The target was a response regulatory domain-containing protein from unclassified Elusimicrobiota, possibly represented by a single domain.

Target sequence: MGPDSKQILVIDDSALNRKYLEILLTNSGFRVHLAANGEEGLRKIETLHPDLVIMDVVMPNINGWEACRRIRAAIVNDSIPIVVITSKNTPQDMLQAFEVGANEFISKPIDESEMLAAVDRLLQRGEGSSVAQKA

Starting minibinder sequence: MSEEERRRRERARRIEELVEELIRRLPGSGDSKEIARRVLDELEKRGIKLTREELQVIFRVLKRLLLRR

Modelled complex:
Amino acid sequence: MGPDSKQILVIDDSALNRKYLEILLTNSGFRVHLAANGEEGLRKIETLHPDLVIMDVVMPNINGWEACRRIRAAIVNDSIPIVVITSKNTPQDMLQAFEVGANEFISKPIDESEMLAAVDRLLQRGEGSSVAQKA
Amino acid sequence: MSEEERRRRERARRIEELVEELIRRLPGSGDSKEIARRVLDELEKRGIKLTREELQVIFRVLKRLLLRR
């Protein structure tokens, strides 16, 4: 899109999910890159230096929790915002997201407004602190 | 703001206050993961059934209070 568009990398082994998120985020003005698995995603992070990563943690080869840990282990990537997508809304998944250093945690089915709000918040749109500001 | 949004904000505020109270009652341990686990266990003991939105609220509160700031 524009030269100042934020770059988002989507890592998900489902072609349907990748296409869905690509359309949603492109229509919202973001430049979207795709990876079909964690290893491809890690390589693309090093090449593209995306502004935000969206990662489905339910992947058959390398799960998204392990991929998140690897992103955080590379010191250049420590500040990249990571949104993890989980299959269920469970406390165990929330604790895992907390442990691996994810910045947001979203469960399936993906709500479009919830996803866009999280992305906007993490890319410095200010929505993440709105509760404190509006008090 | 719709009435439904107001109810969601009120539930989120109530859960945030409860989580802050639970953390305040815990000793000053340095293990943030263990504190997070104990908070979730206590909510379960109280029979609080968490929605997807409420888990996200708890996630953000825990990150704010335990990991930095």

All structures and binding outcomes described here were computed, and none rests on an affinity measurement.

Ser32Pro + Gln56Lys + Phe59His gave a predicted gain over the starting binder. Pro32 kept the serine's contact with target Phe98. Gln56 had hydrogen-bonded to target Glu114 and the Phe105 backbone, whereas Lys56 formed a salt bridge with Glu114. His59 occupied much the same site as the phenylalanine, against target Met94, Phe98 and Asn103 to Phe105. The charge pairing may have helped, although no replacement was isolated. This variant became the template, the running best from which subsequent variants were made and against which they were judged.

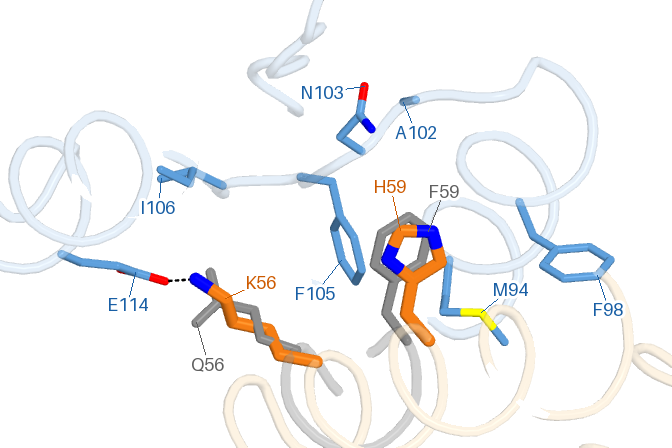
Phe59His and Gln56Lys near target Met94, Phe98, Phe105 and Glu114, with old side chains gray, new ones orange and target residues blue. Here and below, any dashes link polar atoms that lie close in one sampled model; the text counts only contacts that most of the models share.

With Leu62Phe, predicted binding was stronger. Both side chains, on the binder's third helix, lay against target Met94 and Phe98, and binder Ile58 now also reached Met94, while binder Leu50 lost contact with target Pro91. The larger aromatic ring probably covered this nonpolar patch more fully. Phe62 was carried forward.

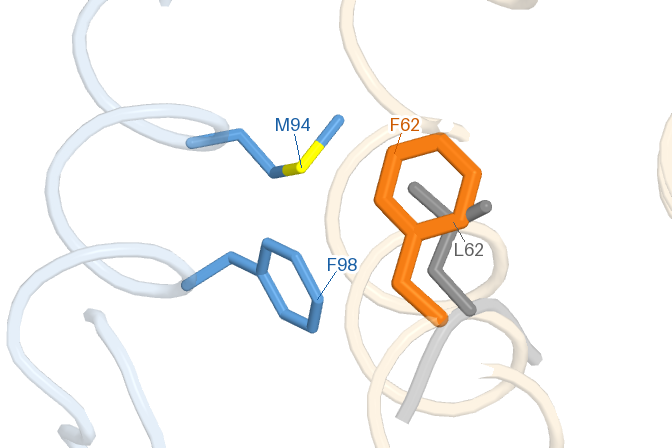
Leu62Phe beside target Met94 and Phe98.

Arg37Leu + Thr51Ala + Phe62Tyr was strongly disfavored by the calculation. In the template, Arg37 rested on target Leu95, loop residue Thr51 grazed target Asn89, and Phe62 covered target Met94 and Phe98. The variant could not be placed reliably on the target, leaving the cause uncertain, and it was discarded.

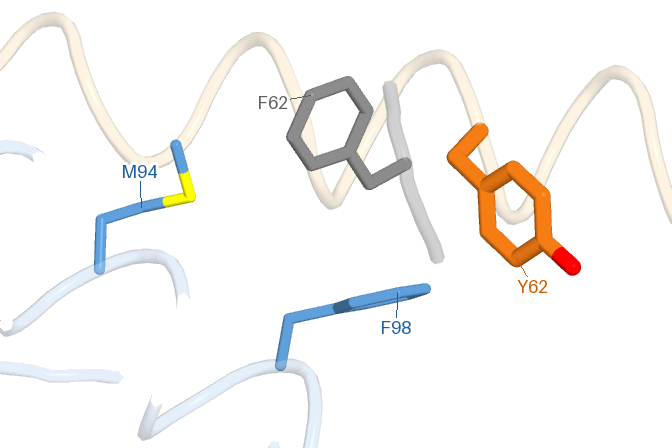
Phe62Tyr near target Met94 and Phe98, with the variant superimposed on the template's pose.

Leu55Gln + Phe62Thr produced a large predicted loss. Leu55 had nestled against target Asn89, Thr90, Pro91 and Met94, and Phe62 against Met94 and Phe98. No dependable binding arrangement emerged, plausibly because both nonpolar contacts around target Met94 had been handed to polar side chains. The template was retained.

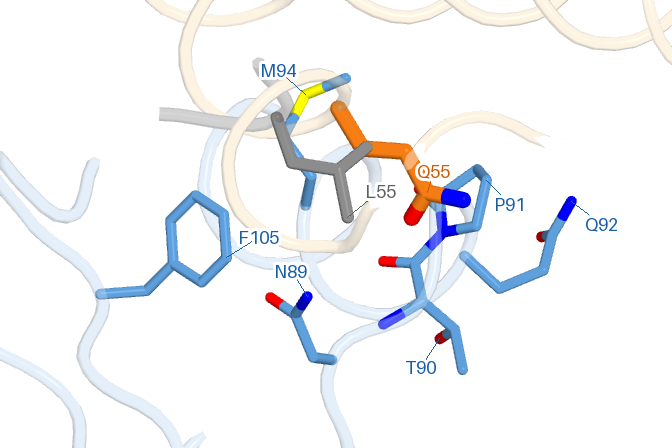
Leu55Gln near target Asn89, Thr90, Pro91 and Met94, with the variant overlaid on the template's pose.

Leu50Val + Phe62Tyr was computed to be highly unfavorable and was not kept. Loop residue Leu50 had only brushed target Pro91, yet the variant lacked a credible bound position. Since both variants containing Tyr62 fared this way, suspicion fell on the added hydroxyl, which may be poorly accommodated beside target Met94 and Phe98, although tyrosine was never tested alone.

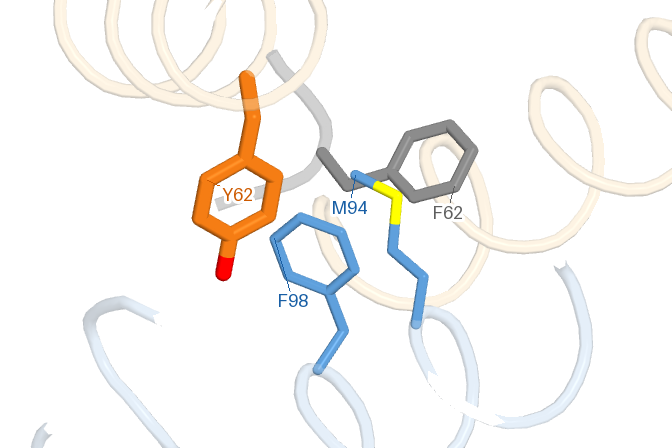
Phe62Tyr beside target Met94 and Phe98.

Glu53Lys + Lys56Ser + Lys63Arg was favored by the calculation. Glu53 had no persistent partner, but Lys53 formed a salt bridge with target Asp111. Ser56 exchanged the lysine's salt bridge to target Glu114 for a hydrogen bond and, like Lys56 in this comparison, bonded to the target Phe105 backbone. Arg63 kept the contacts with target Phe98 and Asn103 and added a hydrogen bond to the Ala102 backbone. Elsewhere, binder Lys33 paired with target Glu99. Better charge matching and the added hydrogen bond could each have contributed, and all three replacements entered the template.

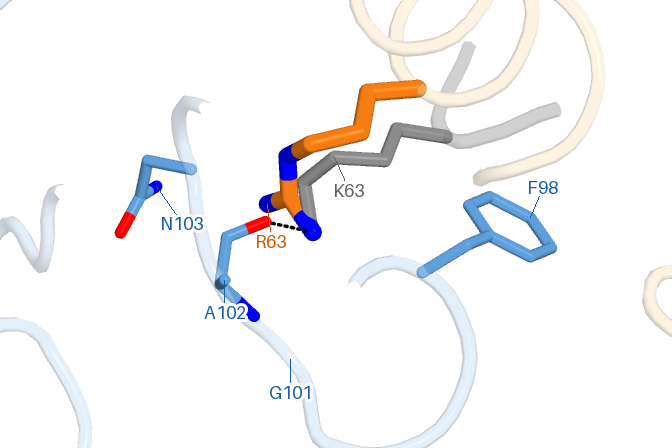
Lys63Arg among target Phe98, Gly101, Ala102 and Asn103.

Arg52Gly yielded a predicted gain and was adopted. Arg52, at the start of the third helix, had lain against target Asn89 and Ser107 and hydrogen-bonded to the Ser107 backbone. Glycine scarcely reached either residue, and the salt bridge between binder Lys33 and target Glu99 also disappeared. The contacts did not explain the gain, although relief of crowding was one possibility.

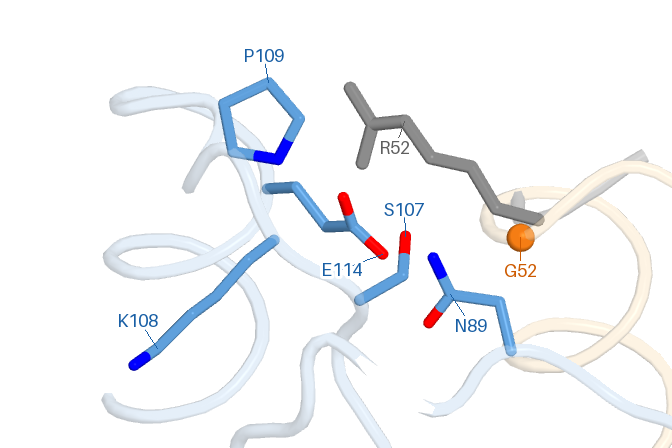
Arg52Gly near target Asn89, Ser107, Pro109 and Glu114.

After Ser56Leu, predicted binding was much weaker. Leucine touched target Phe105 but could make neither of the serine's hydrogen bonds, to the Phe105 backbone and to Glu114. The salt bridge from binder Lys53 to target Asp111 was lost as well. Glutamine, lysine and serine had all offered a hydrogen-bond donor here, suggesting that this exposed strand edge and the nearby carboxylate needed a polar partner. Ser56 was retained.

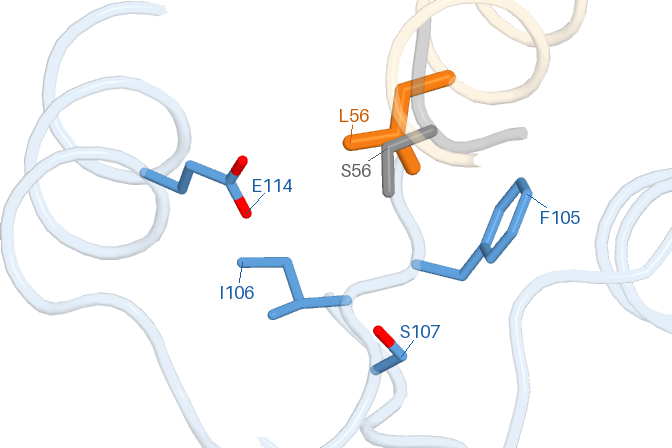
Ser56Leu beside target Phe105, Ile106, Ser107 and Glu114.

Pro32Glu + Ala36Gly + Leu66Val led to a large predicted loss. All three original residues had enclosed target Phe98, Pro32 and Ala36 from the binder's second helix and Leu66 from the third. The variant had no well-defined placement and was dropped. Introducing a charge and trimming two nonpolar side chains may have dismantled the pocket for that ring, and glycine could also have loosened the helix.

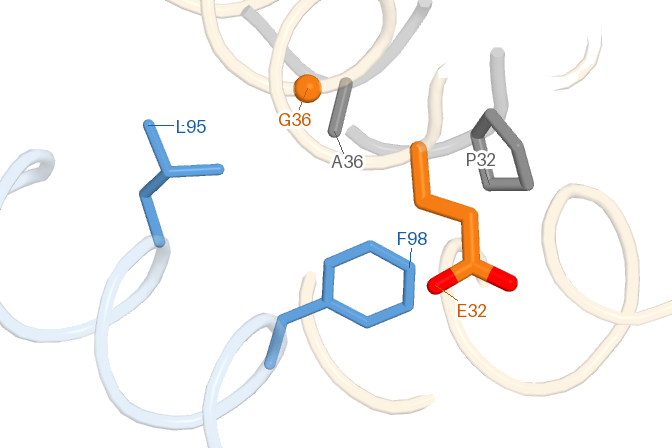
Pro32Glu and Ala36Gly near target Leu95 and Phe98.

The calculation strongly disfavored Phe62Ser + Arg68Asp, and the template stood. Ser62 still touched target Phe98 but no longer reached Met94. Binder Lys53 switched its salt bridge from target Asp111 to Glu114, and binder Ser56 lost its hydrogen bond to Glu114. Because position 68 made no lasting target contact in either form, removal of the aromatic ring was the likelier cause.

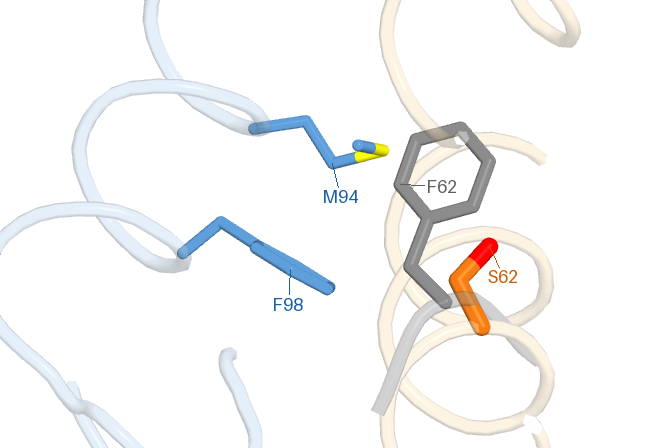
Phe62Ser beside target Met94 and Phe98.

Ala36Val + Leu40Met was computed to be very unfavorable. Val36 kept the alanine's contact with target Phe98 and extended to Leu95, while Met40 kept the leucine's contacts with target Pro91 and Met94 but lost Leu95. The branched valine may have crowded the space between binder and target helices, but the two effects could not be separated here. Neither replacement was kept from this variant.

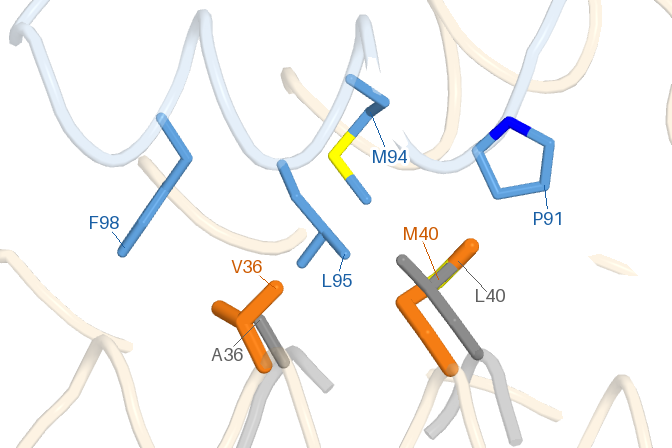
Leu40Met and Ala36Val facing target Pro91, Met94, Leu95 and Phe98.

For Arg37Ile + Arg63Gln, predicted binding was far weaker, leaving the template unchanged. Ile37 preserved the contact with target Leu95. Gln63, however, touched only target Asn103, giving up the arginine's contacts with Phe98 and Ala102 and its backbone hydrogen bond. The shorter side chain at position 63 was therefore the more evident suspect. A restored salt bridge between binder Lys33 and target Glu99 did not compensate.

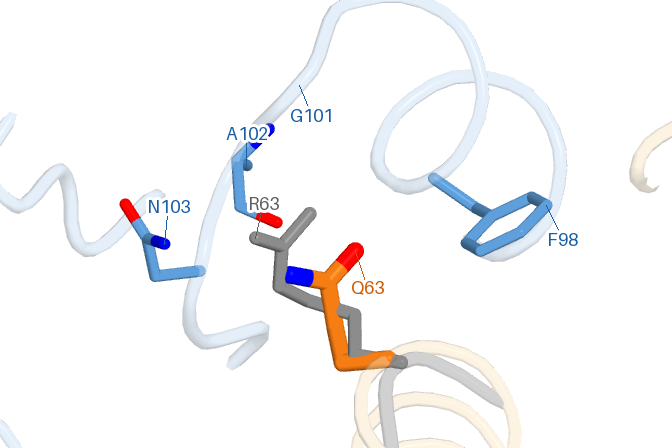
Arg63Gln near target Phe98, Gly101, Ala102 and Asn103.

Ala36Glu + Leu40Tyr + Arg63Asn incurred a large predicted loss and was set aside. No trustworthy complex was obtained. The variant put a carboxylate where Ala36 had met target Phe98, a bulky ring where Leu40 had met target Pro91, Met94 and Leu95, and a short amide where Arg63 had reached the target Ala102 backbone. Any of these might have disrupted the fit.

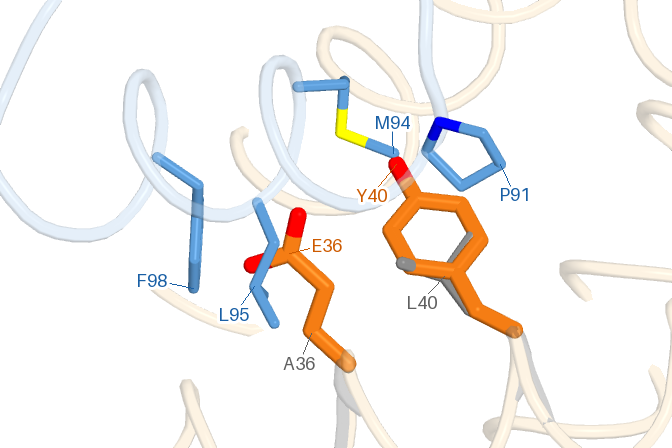
Leu40Tyr and Ala36Glu near target Pro91, Met94, Leu95 and Phe98, with the variant superimposed on the template's pose.

Lys33Leu + Leu40Met was computed to be favorable and became the template. Leu33 lay against target Glu99, as the lysine had, and Met40 kept the leucine's contacts with target Pro91, Met94 and Leu95. The unchanged partners offered no clear explanation, though subtler packing differences were possible. Methionine was evidently acceptable in this setting, which pointed to Val36, or its combination with Met40, as the source of the earlier loss.

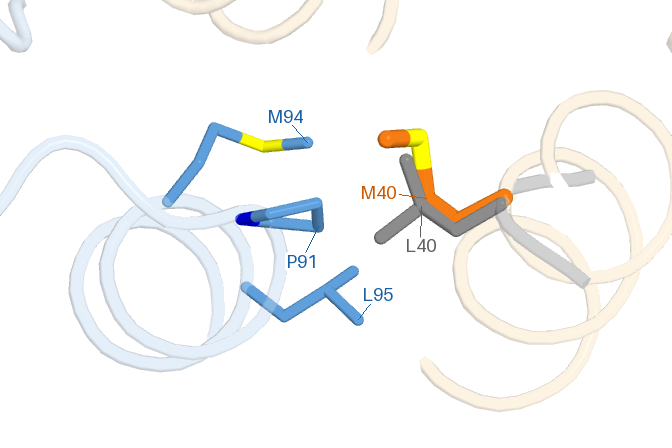
Leu40Met against target Pro91, Met94 and Leu95.

Ala36Trp + Leu55Ser + His59Lys was heavily disfavored by the calculation and was rejected. Ala36 had sat against target Phe98, and Leu55 had spanned target Asn89 to Pro91, Met94 and Phe105. His59 had lain between the target's helix and strand, touching Met94, Ala97, Phe98 and Asn103 to Phe105 and hydrogen-bonding to the Ala102 backbone. The variant's position could not be established. Excess bulk at 36, lost nonpolar surface at 55 and a buried charge at 59 were all plausible causes.

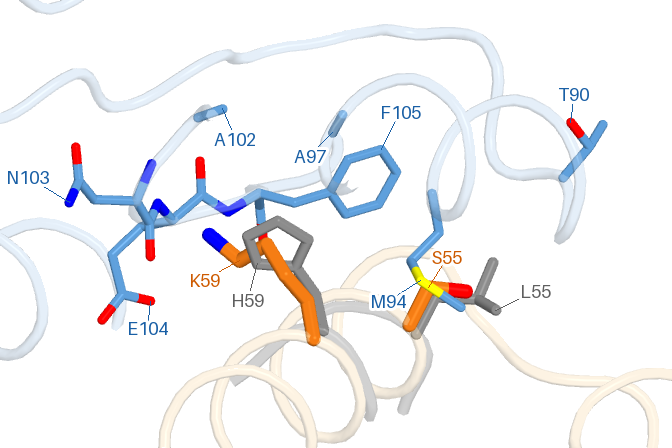
His59Lys and Leu55Ser near target Thr90, Met94, Ala97 and Phe105, with the variant overlaid on the template's pose.

Gly52His + Arg63Phe resulted in much weaker predicted binding and was not adopted. His52 made firmer contact than glycine with target Asn89 and Ser107, but binder Leu55 lost target Phe105. Phe63 touched target Ala102 and Asn103 without the arginine's reach to Phe98. Renewed bulk at 52 would fit the earlier preference for glycine, although the replacement at 63 could equally have been responsible.

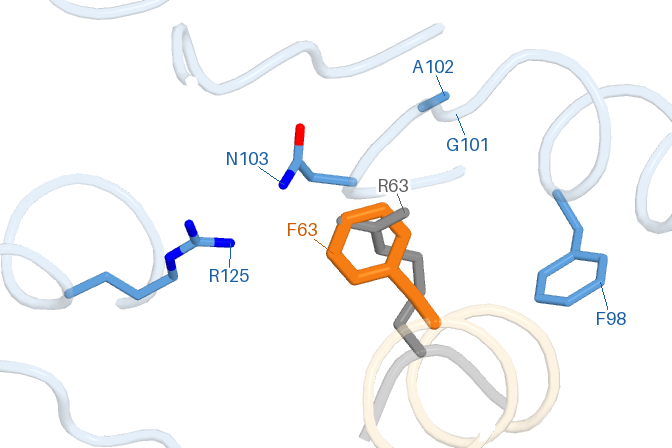
Arg63Phe near target Phe98, Ala102, Asn103 and Arg125.

The best design overall was thus the Lys33Leu + Leu40Met variant, which had a confidently modelled interface and much stronger predicted binding than the starting binder. In total it carried Ser32Pro + Lys33Leu + Leu40Met + Arg52Gly + Glu53Lys + Gln56Ser + Phe59His + Leu62Phe + Lys63Arg.

Final sequence: MSEEERRRRERARRIEELVEELIRRLPGSGDPLEIARRVMDELEKRGIKLTGKELSVIHRVFRRLLLRR

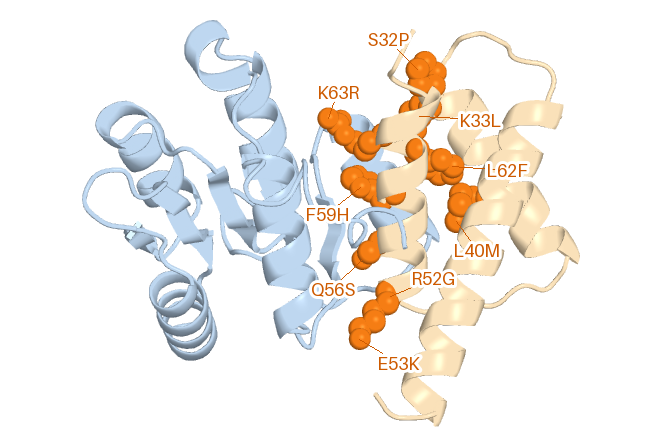
The final complex, with the target pale blue, the binder pale orange and side chains differing from the start shown as orange spheres.

Taken together, the predictions favored a close-fitting, largely nonpolar cover for target Pro91, Met94, Leu95 and Phe98. On the binder, this meant phenylalanine at 62, leucine at 55 and methionine or leucine at 40, with Pro32, Ala36, Leu66 and Leu67 surrounding the target's Phe98 ring. His59 supplied a ring that could both pack and hydrogen-bond, and a long basic side chain at 63 reached from target Phe98 to Asn103. Along the polar margin, the favored designs had a hydrogen-bond donor at 56 for target Glu114 and the Phe105 backbone, Lys53 opposite target Asp111, Arg60 paired with target Glu104, and glycine in place of arginine at 52.

The clearest change to avoid was replacing the donor at binder position 56 with leucine. The predictions also weighed against hydroxyl-bearing residues at 62, polar residues at 55, departures from alanine at 36, and neutral residues at 63, although these were tested only alongside other replacements.